Engineer: How does a binder grip a surface where a few greasy side chains lie among acids, bases and exposed loop backbone? That is the problem at this site on a LysR family transcriptional regulator from Sphingobium. The binder is a nanobody, numbered sequentially rather than by an antibody scheme.

The target sequence is: MQLLHDFRPNYFGDAMRKKVPEAPNPRPPIRQFNAGWLESFLKVAETRHFTQASEALGWHRSNVKRDIMALEKWLGRVLFYDHVSLRLTDDGKIFQSDAVKMLDLLKQSRAPIRTPAK

The starting nanobody is: QVQLQESGGGLVQAGGSLRLSCAASGRVSSLLLVGWFRKAPGKEREFVAAIAWTSGSTYYADSVKGRFAFSRDNAKNTVYLQMNSLKPEDTAVYYCVAKASLGFGLLDENGYQYWGQGTQVTVSS

The predicted pose of the binder on its target:
């Protein structure tokens, strides 16, 4: 993002430059995103149990939990209030809808050529 | 290391408002969440609210949702908890807390690595 407010007409003397607030932690780059995180998140949101999600996915429970933690870190958002009840936060509910759409688009991209996207 | 300093506690009548502040210093770029826990007499410490350090998303315990509002100011190293429509059951010591690592979700106090000293909020009936 360009900080154009530093660029006022009589600026090039430095006297009126405002302090720029310290930037928050940079978000991880898009290349670090793993689509498998979406599958883990959606299954945990559906089942509300790490063990049940792990069984449904065929993945170890620790990998499912790690996927969710990685997803939350990448998003910079908390999706579950706690890891016992697995109740979704408001961000979790919003992301659930987005995650379904993202996963559907990925599946459509792999659909057979004869069949249009669903 | 991160240090947290609370301010803004005090005595207020039921229905009143207070604004708590928490100033963070040190390695603040490593933080993921800043929030508040409270300890009421005879009760366990409980989650009140949190703000995601990077996105600004806010999260609230059900008991305070709609009455409390969490925000950051332009300095971004200070966060505020505006507490409106205060009730006697909001009486507690309020602790600013912060996480630099994920895990434990929002509600588990063991997930927070940094704790302030606490500020007393007393709501009289």
């Amino acid at each position: 993002m360009q900080l154009l407010h530093d660029f006022r007409p009589n600026y090039f003397g430095d006297a009126m430059r405002k302090k720029v607030p310290e930037a928050p932690n940079p978000r991880p780059p898009i290349r670090q995103f793993n689509a498998g995180w979406l599958e883990s998140f959606l299954k945990v949101a559906e089942t509300r149990h790490f063990t049940q999600a792990s069984e449904a996915l065929g993945w170890h429970r620790s990998n499912v939990k790690r996927d969710i933690m990685a997803l939350e870190k990448w998003l910079g958002r908390v999706l579950f209030y706690d890891h016992v009840s697995l109740r979704l936060t408001d961000d979790g509910k919003i992301f659930q809808s987005d995650a379904v759409k993202m996963l559907d688009l990925l599946k459509q991209s792999r659909a057979p050529i004869r069949t249009p996207a669903k | 290391q991160v240090q947290l300093q609370e301010s803004g506690g005090g005595l207020v009548q039921a229905g009143g408002s207070l604004r708590l502040s928490c100033a963070a210093s040190g390695r603040v770029s490593s933080l993921l969440l800043v929030g508040w826990f409270r300890k009421a007499p005879g009760k366990e410490r409980e989650f009140v609210a949190a703000i995601a350090w990077t996105s600004g998303s806010t999260y609230y315990a059900d008991s305070v949702k709609g009455r409390f509002a969490f925000s950051r100011d332009n300095a971004k190293n200070t966060v505020y908890l505006q507490m409106n429509s205060l009730k006697p059951e909001d009486t507690a010591v309020y602790y600013c807390v912060a996480k630099a690592s994920l895990g434990f979700g929002l509600l588990d106090e063991n997930g927070y690595q940094y704790w302030g000293q606490g500020t007393q909020v007393t709501v009289s009936s």

Analyst: The structures and every effect on binding discussed here come from computation, not experiment. In the starting model, the nanobody's CDR2 faces the target's G76, V78, T89 and D91. CDR3 lies against the helix carrying the target's E72 and K73 and pairs with the backbone of its Y81. CDR1 reaches the target's N25 and V78, while the framework forms salt bridges to its R87 and D90.

Engineer: What happens with S30→R in CDR1 and T54→E in CDR2?

Analyst: Predicted affinity is essentially unchanged. The binder's S30 has no lasting contact, whereas R30 forms a salt bridge with the target's D6. Position 54 rests against the target's N25 as either threonine or glutamate. An exposed ion pair may gain little over contact with water, or the two mutations may offset each other. The starting design remains the running best.

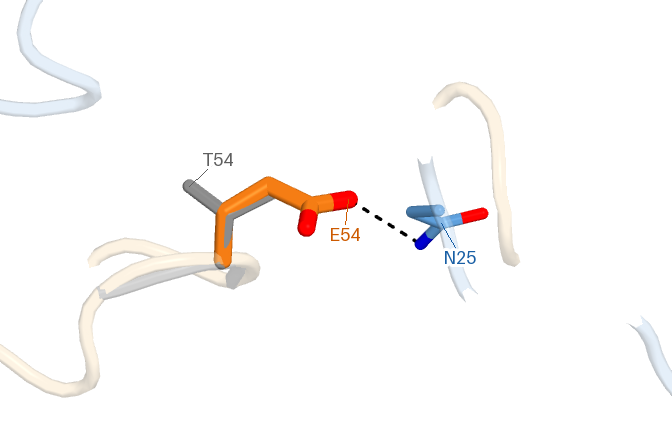
T54→E near the target's N25, with the old binder overlaid on the new pose, the old side chain gray, the new one orange and target residues blue. In every panel, a dashed line is a polar contact in that particular model; the discussion ignores those that don't recur across predictions.

Engineer: What about S57→D in CDR2?

Analyst: Computed binding goes down sharply. The binder's S57 hydrogen-bonds to the target's D91, and the aspartate variant cannot be placed on the target with confidence. The likely trouble is that a hydroxyl able to donate a hydrogen bond becomes a negative charge facing another carboxylate.

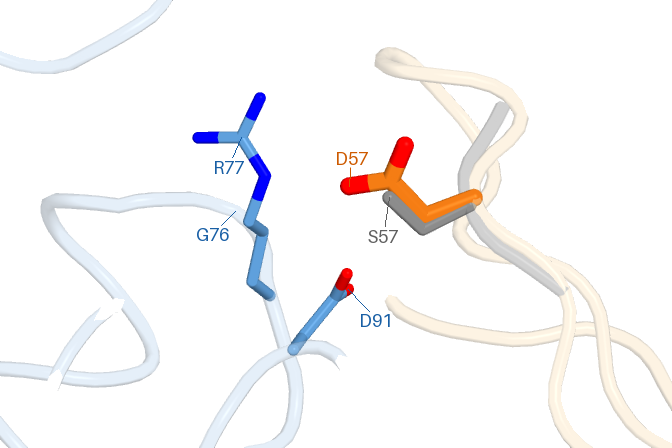
S57→D, with the variant overlaid on the earlier pose and the target's G76, R77 and D91 drawn.

Engineer: And V28→T in CDR1 together with L102→F in CDR3?

Analyst: This pair is expected to enhance affinity. The binder's L102 touches the target's M69, E72 and K73. F102 gives up M69, keeps the other two and extends to G76 and V78, while the binder's S55 gains contact with the target's R77. A broad ring plausibly covers the end of the helix and the adjoining loop better than leucine does. Residue 28 makes no stable contact either way, but its contribution cannot be separated out. Both mutations enter the running best.

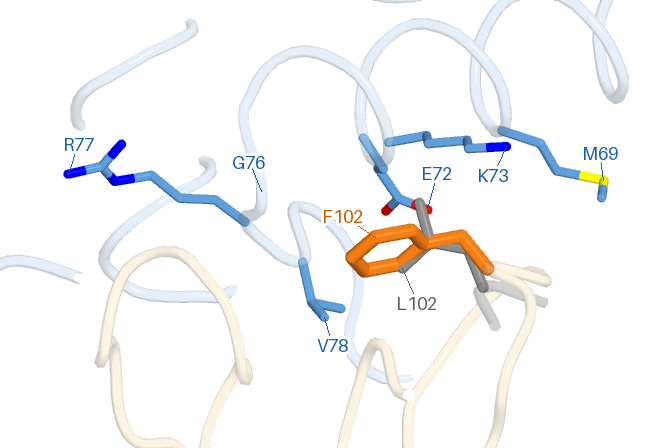
L102→F with the target's M69, E72, K73, G76, R77 and V78.

Engineer: How does G56→E with S57→R fare, both in CDR2?

Analyst: Predicted affinity is lower. Residue 56 has no regular partner before or after. R57 lies against the target's D91 and replaces serine's hydrogen bond with a salt bridge, but the nanobody moves. Its S55 loses the target's R77, its D62 loses the salt bridge to R87, and its F104 leaves F50. The new ion pair apparently does not repay those losses.

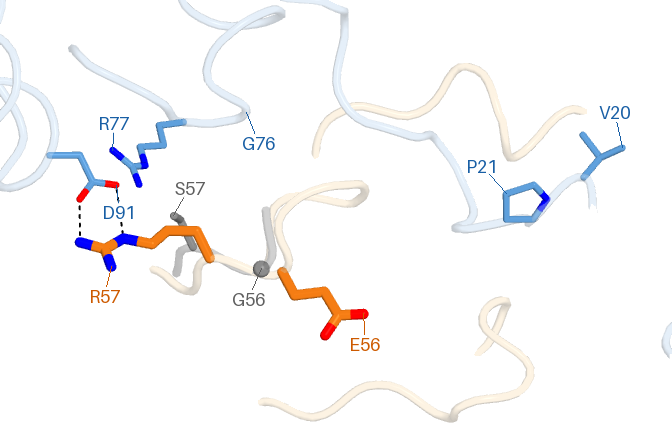
S57→R and G56→E with the target's V20, P21, G76, R77 and D91.

Engineer: What does S57→R do alone?

Analyst: It is predicted to be very harmful. Serine's hydrogen bond to the target's D91 gives way to no dependable binding arrangement. Arginine complements that acid in charge, but it may be too long, and the target's own R77 is nearby. E56 seems to soften the damage in the previous variant, though no contact of its own explains how.

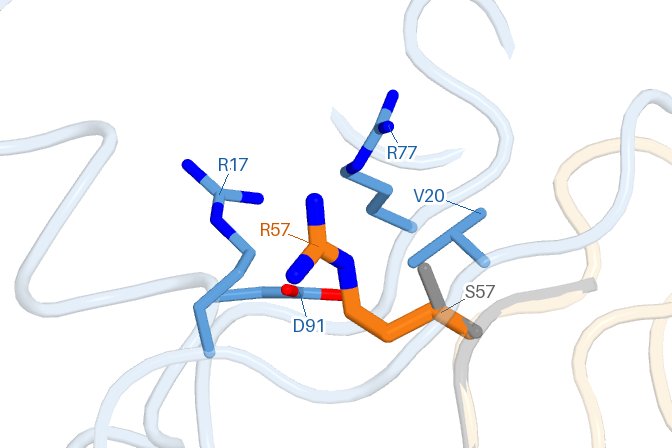
S57→R, with the variant overlaid on the earlier pose and the target's R17, V20, R77 and D91 drawn.

Engineer: What about Y59→R, also in CDR2?

Analyst: The mutation is expected to reduce affinity greatly. The binder's Y59 sits against the target's V78, T89 and D91, and hydrogen-bonds to both D91 and the backbone of V78. With arginine, the modelled complex becomes unreliable. Arginine can donate hydrogen bonds, but it probably cannot reproduce a rigid ring that fills this space and holds a hydroxyl in place.

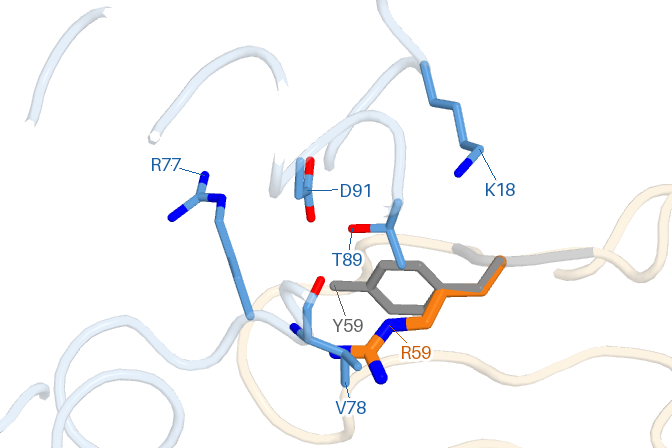
Y59→R, with the variant overlaid on the earlier pose and the target's K18, R77, V78, T89 and D91 drawn.

Engineer: And Y59→L with F104→Y in CDR3?

Analyst: Predicted affinity is far lower, and the model settles on no clear placement. Leucine keeps some of Y59's hydrophobic character but has no hydroxyl for its hydrogen bonds. The binder's F104 lies among the target's F50, K65, I68 and H83, where an added hydroxyl might fit poorly. Either mutation could be responsible.

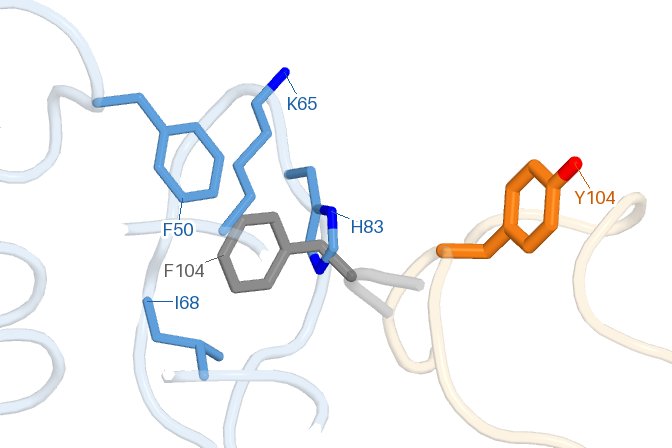
F104→Y with the target's F50, K65, I68 and H83.

Engineer: Suppose T54→A accompanies S57→R?

Analyst: Computed binding falls steeply, with no trustworthy complex to inspect. Alanine trims the side chain that touches the target's N25, and arginine displaces the serine bonded to D91. Since S57→R is already so damaging alone, this says little about alanine at 54.

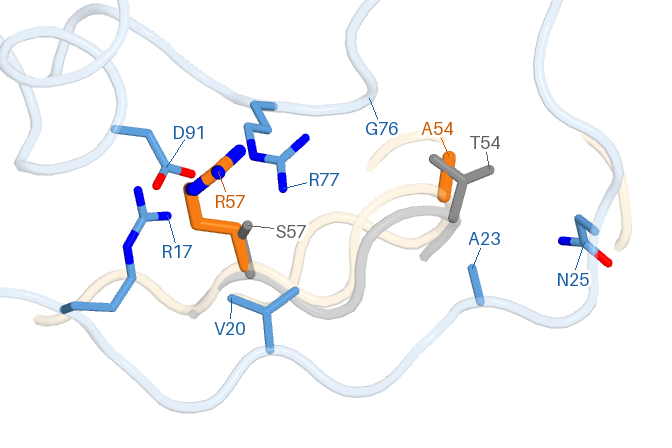
S57→R and T54→A, with the variant overlaid on the earlier pose and the target's R17, V20, A23, N25, G76, R77 and D91 drawn.

Engineer: What comes of Y59→R with F104→S?

Analyst: The combination is predicted to be strongly harmful, and the nanobody's position is left uncertain. It removes two rings, one beside the target's V78 and D91 and one beside its F50 and I68. Y59→R causes a large drop by itself, so serine at 104 cannot be judged separately.

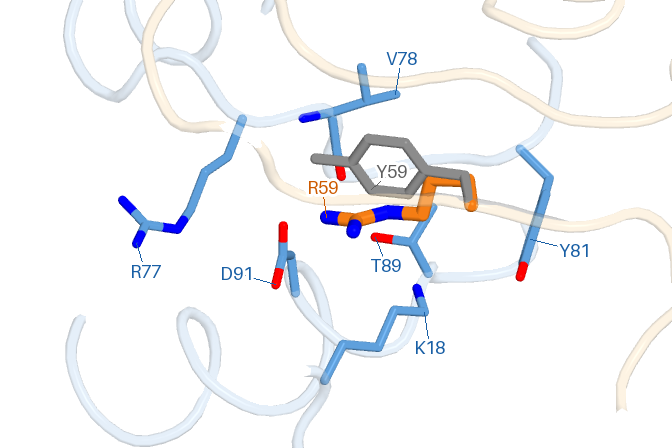
Y59→R, with the variant overlaid on the earlier pose and the target's K18, R77, V78, Y81, T89 and D91 drawn.

Engineer: How about T54→K in CDR2 with L106→F in CDR3?

Analyst: A large reduction in affinity is expected. The binder's L106 nestles against the target's V78 and Y81 and shares a backbone hydrogen bond with Y81. The variant yields no convincing docked structure. A bulkier ring could pry that pairing apart, or lysine could be unwelcome where threonine meets the target's N25. The two possibilities are not separated.

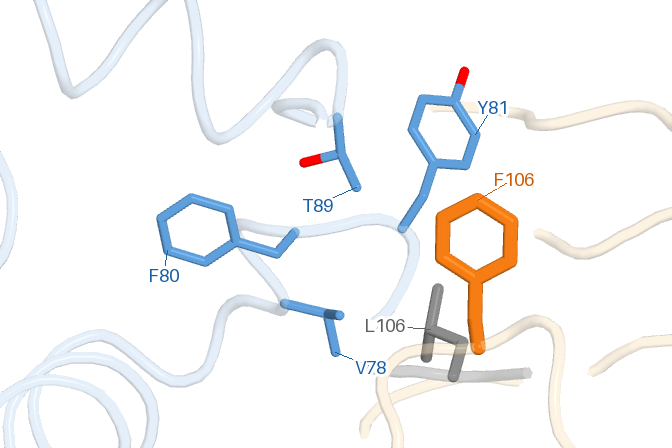
L106→F with the target's V78, F80, Y81 and T89.

Engineer: What does L33→N do in CDR1?

Analyst: Computed binding goes down a long way. The binder's L33 touches the target's V78, and with asparagine no well-defined complex emerges. The two side chains are similar in size, so polarity is the likely cause: an amide beside valine gives up water without finding a hydrogen-bond partner.

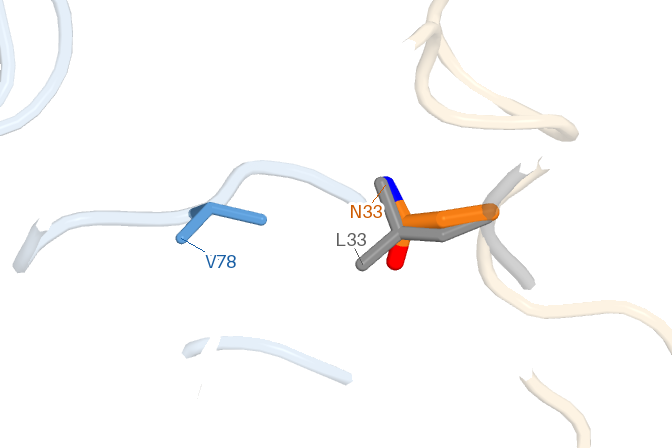
L33→N, with the variant overlaid on the earlier pose and the target's V78 drawn.

Engineer: And F104→M in CDR3?

Analyst: Predicted affinity is higher. The phenylalanine's contacts with the target's F50, K65, I68 and H83 give way to a backbone hydrogen bond from residue 104 to H83, and the nanobody repositions. A flexible side chain may let the loop settle more comfortably, though the contacts alone do not explain the gain. M104 joins the running best.

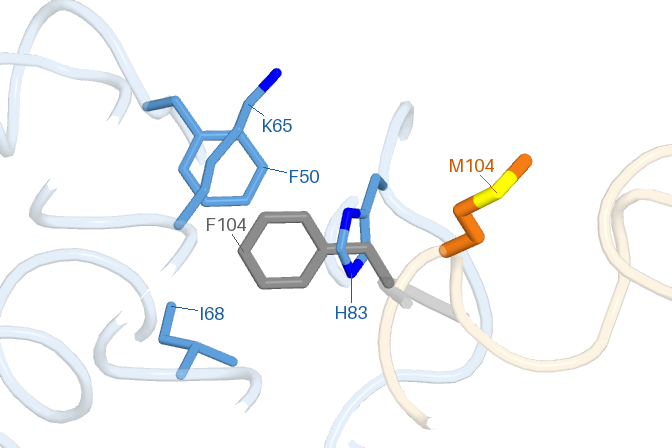
F104→M with the target's F50, K65, I68 and H83.

Engineer: With M104 in place, what does S57→R do?

Analyst: It is again expected to reduce affinity severely. In the running best, the binder's S57 hydrogen-bonds to both R77 and D91 of the target, and the arginine variant has no reliable placement. A small hydroxyl can both donate and accept, which plausibly suits a spot between a base and an acid.

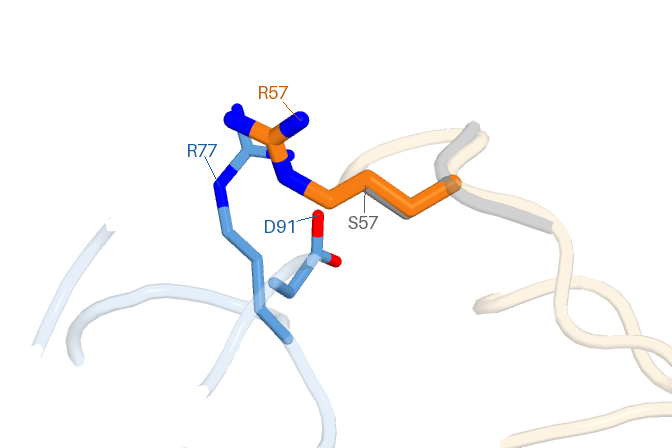
S57→R, with the variant overlaid on the earlier pose and the target's R77 and D91 drawn.

Engineer: What if S57→R comes with F102→V?

Analyst: Predicted affinity is much lower. R57 touches the target's D90 and D91 and forms a salt bridge with D91, but serine's bond to R77 is gone. V102 keeps the target's E72 and K73 and picks up M69, while giving up G76, R77 and V78.

The nanobody also slides. Its L32 gains the target's G76, its S55 trades the G76 backbone for D91, and its Y59 gains Y81 but loses both contacts with V78. The grip on that loop appears to loosen, although valine's share of the blame is unclear.

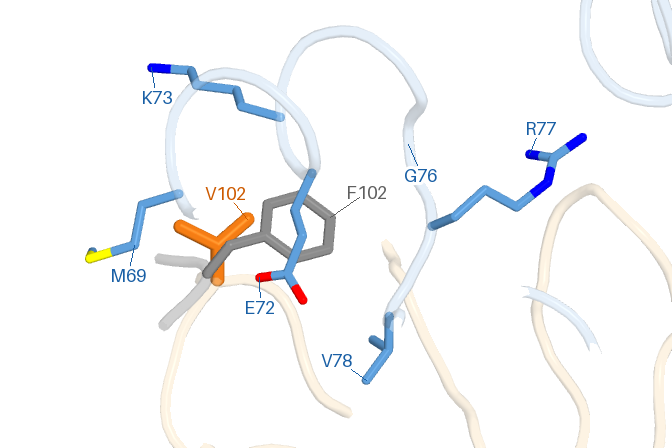
F102→V with the target's M69, E72, K73, G76, R77 and V78.

Engineer: What about L107→V in CDR3?

Analyst: This is predicted to be harmless, with no clear benefit. Like leucine, valine touches the target's Y81 and D82 and keeps the backbone hydrogen bond with Y81. The binder shifts, and its W53 meets the target's P24. The backbone pairing may matter more here than side-chain length. The running best keeps L107.

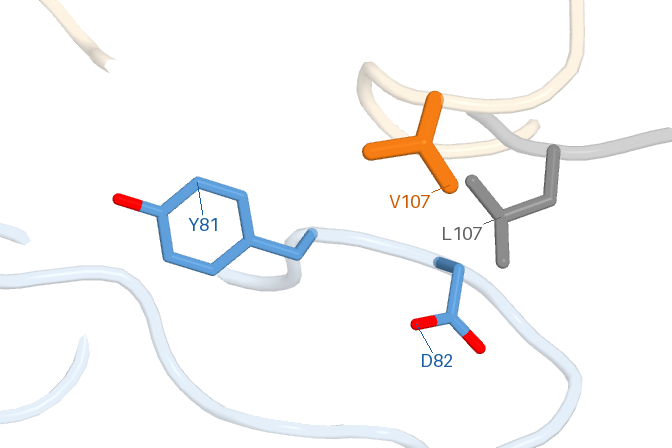
L107→V with the target's Y81 and D82.

Engineer: And K99→R in CDR3?

Analyst: Computed binding goes up. Neither lysine nor arginine makes a persistent contact with the target, so the contacts offer no explanation. Arginine might help support the shape of CDR3, but that is conjecture. R99 is carried into the running best.

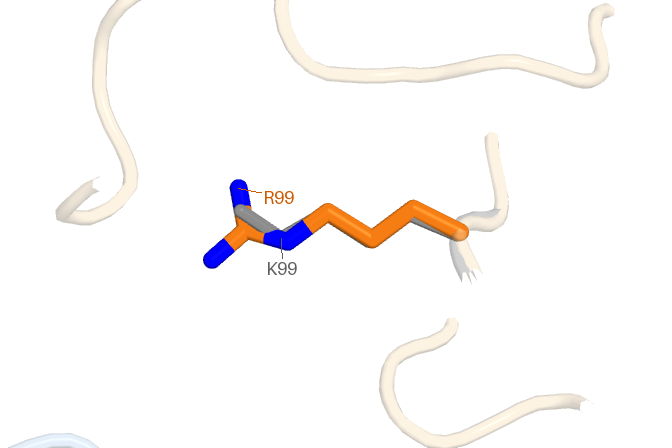
K99→R, with the old binder overlaid on the new pose and no target residue close enough to draw.

Engineer: How does S57→N fare with L107→I?

Analyst: The pair is predicted to be very harmful. N57 touches and hydrogen-bonds to the target's D91 but lacks serine's bond to R77. I107 keeps the backbone bond to the target's Y81 and the contact with D82, yet no longer rests against Y81. The nanobody moves, and its S55 loses R77 as well. Even an amide may be too large at 57, though isoleucine could contribute.

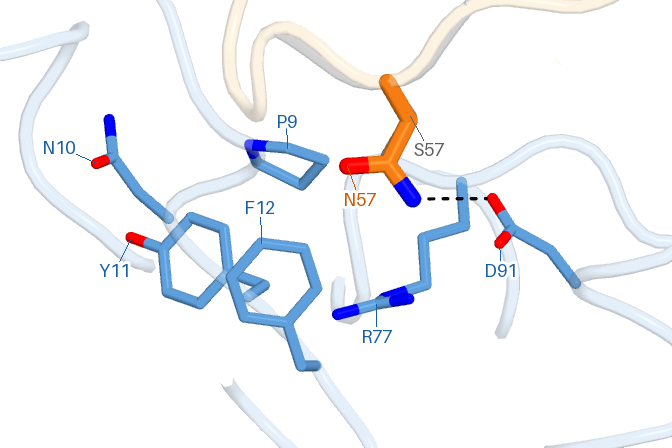
S57→N, with the old binder overlaid on the new pose and the target's P9, N10, Y11, F12, R77 and D91 drawn.

Engineer: Which design is best overall?

Analyst: The one carrying V28→T, K99→R, L102→F and F104→M. Its predicted affinity is far higher than the starting design's, and its interface is modelled with confidence.

Its sequence is: QVQLQESGGGLVQAGGSLRLSCAASGRTSSLLLVGWFRKAPGKEREFVAAIAWTSGSTYYADSVKGRFAFSRDNAKNTVYLQMNSLKPEDTAVYYCVARASFGMGLLDENGYQYWGQGTQVTVSS

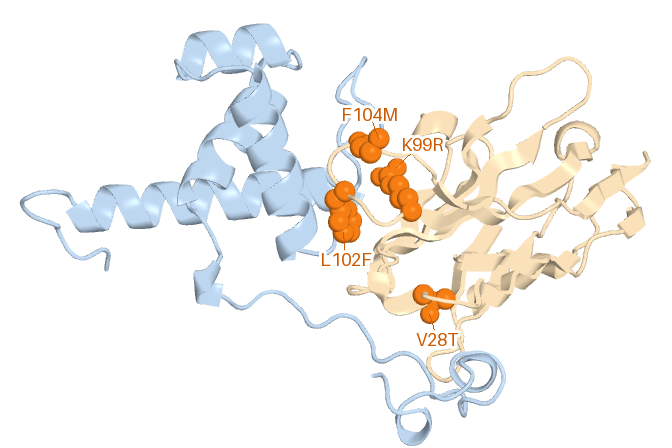
The final complex, with the target pale blue, the binder pale orange and side chains that differ from the start as orange spheres.

Engineer: So what does this target want from a binder?

Analyst: The predictions favor enclosing the target's V78 with the binder's hydrophobic L33, Y59, F102 and L106. Tyrosine at 59 also supplies hydrogen bonds, and the ring at 102, introduced alongside T28, spans helix and loop. Position 57 favors a small serine between the target's R77 and D91, with the binder's S55 bonded to the G76 backbone.

The target's Y81 takes backbone hydrogen bonds from the binder's Y60, L106 and L107, and valine is tolerated at 107. The binder's G103 backbone bonds to the target's E72 and H83, and its acidic D62 pairs with R87. Methionine is preferred over phenylalanine at 104 and arginine over lysine at 99, for less evident reasons.

The predictions argue against charged or larger residues at 57, arginine at 59 and a polar amide at 33. They also give no support for adding salt bridges at the expense of the close fit around the target's V78 and D91.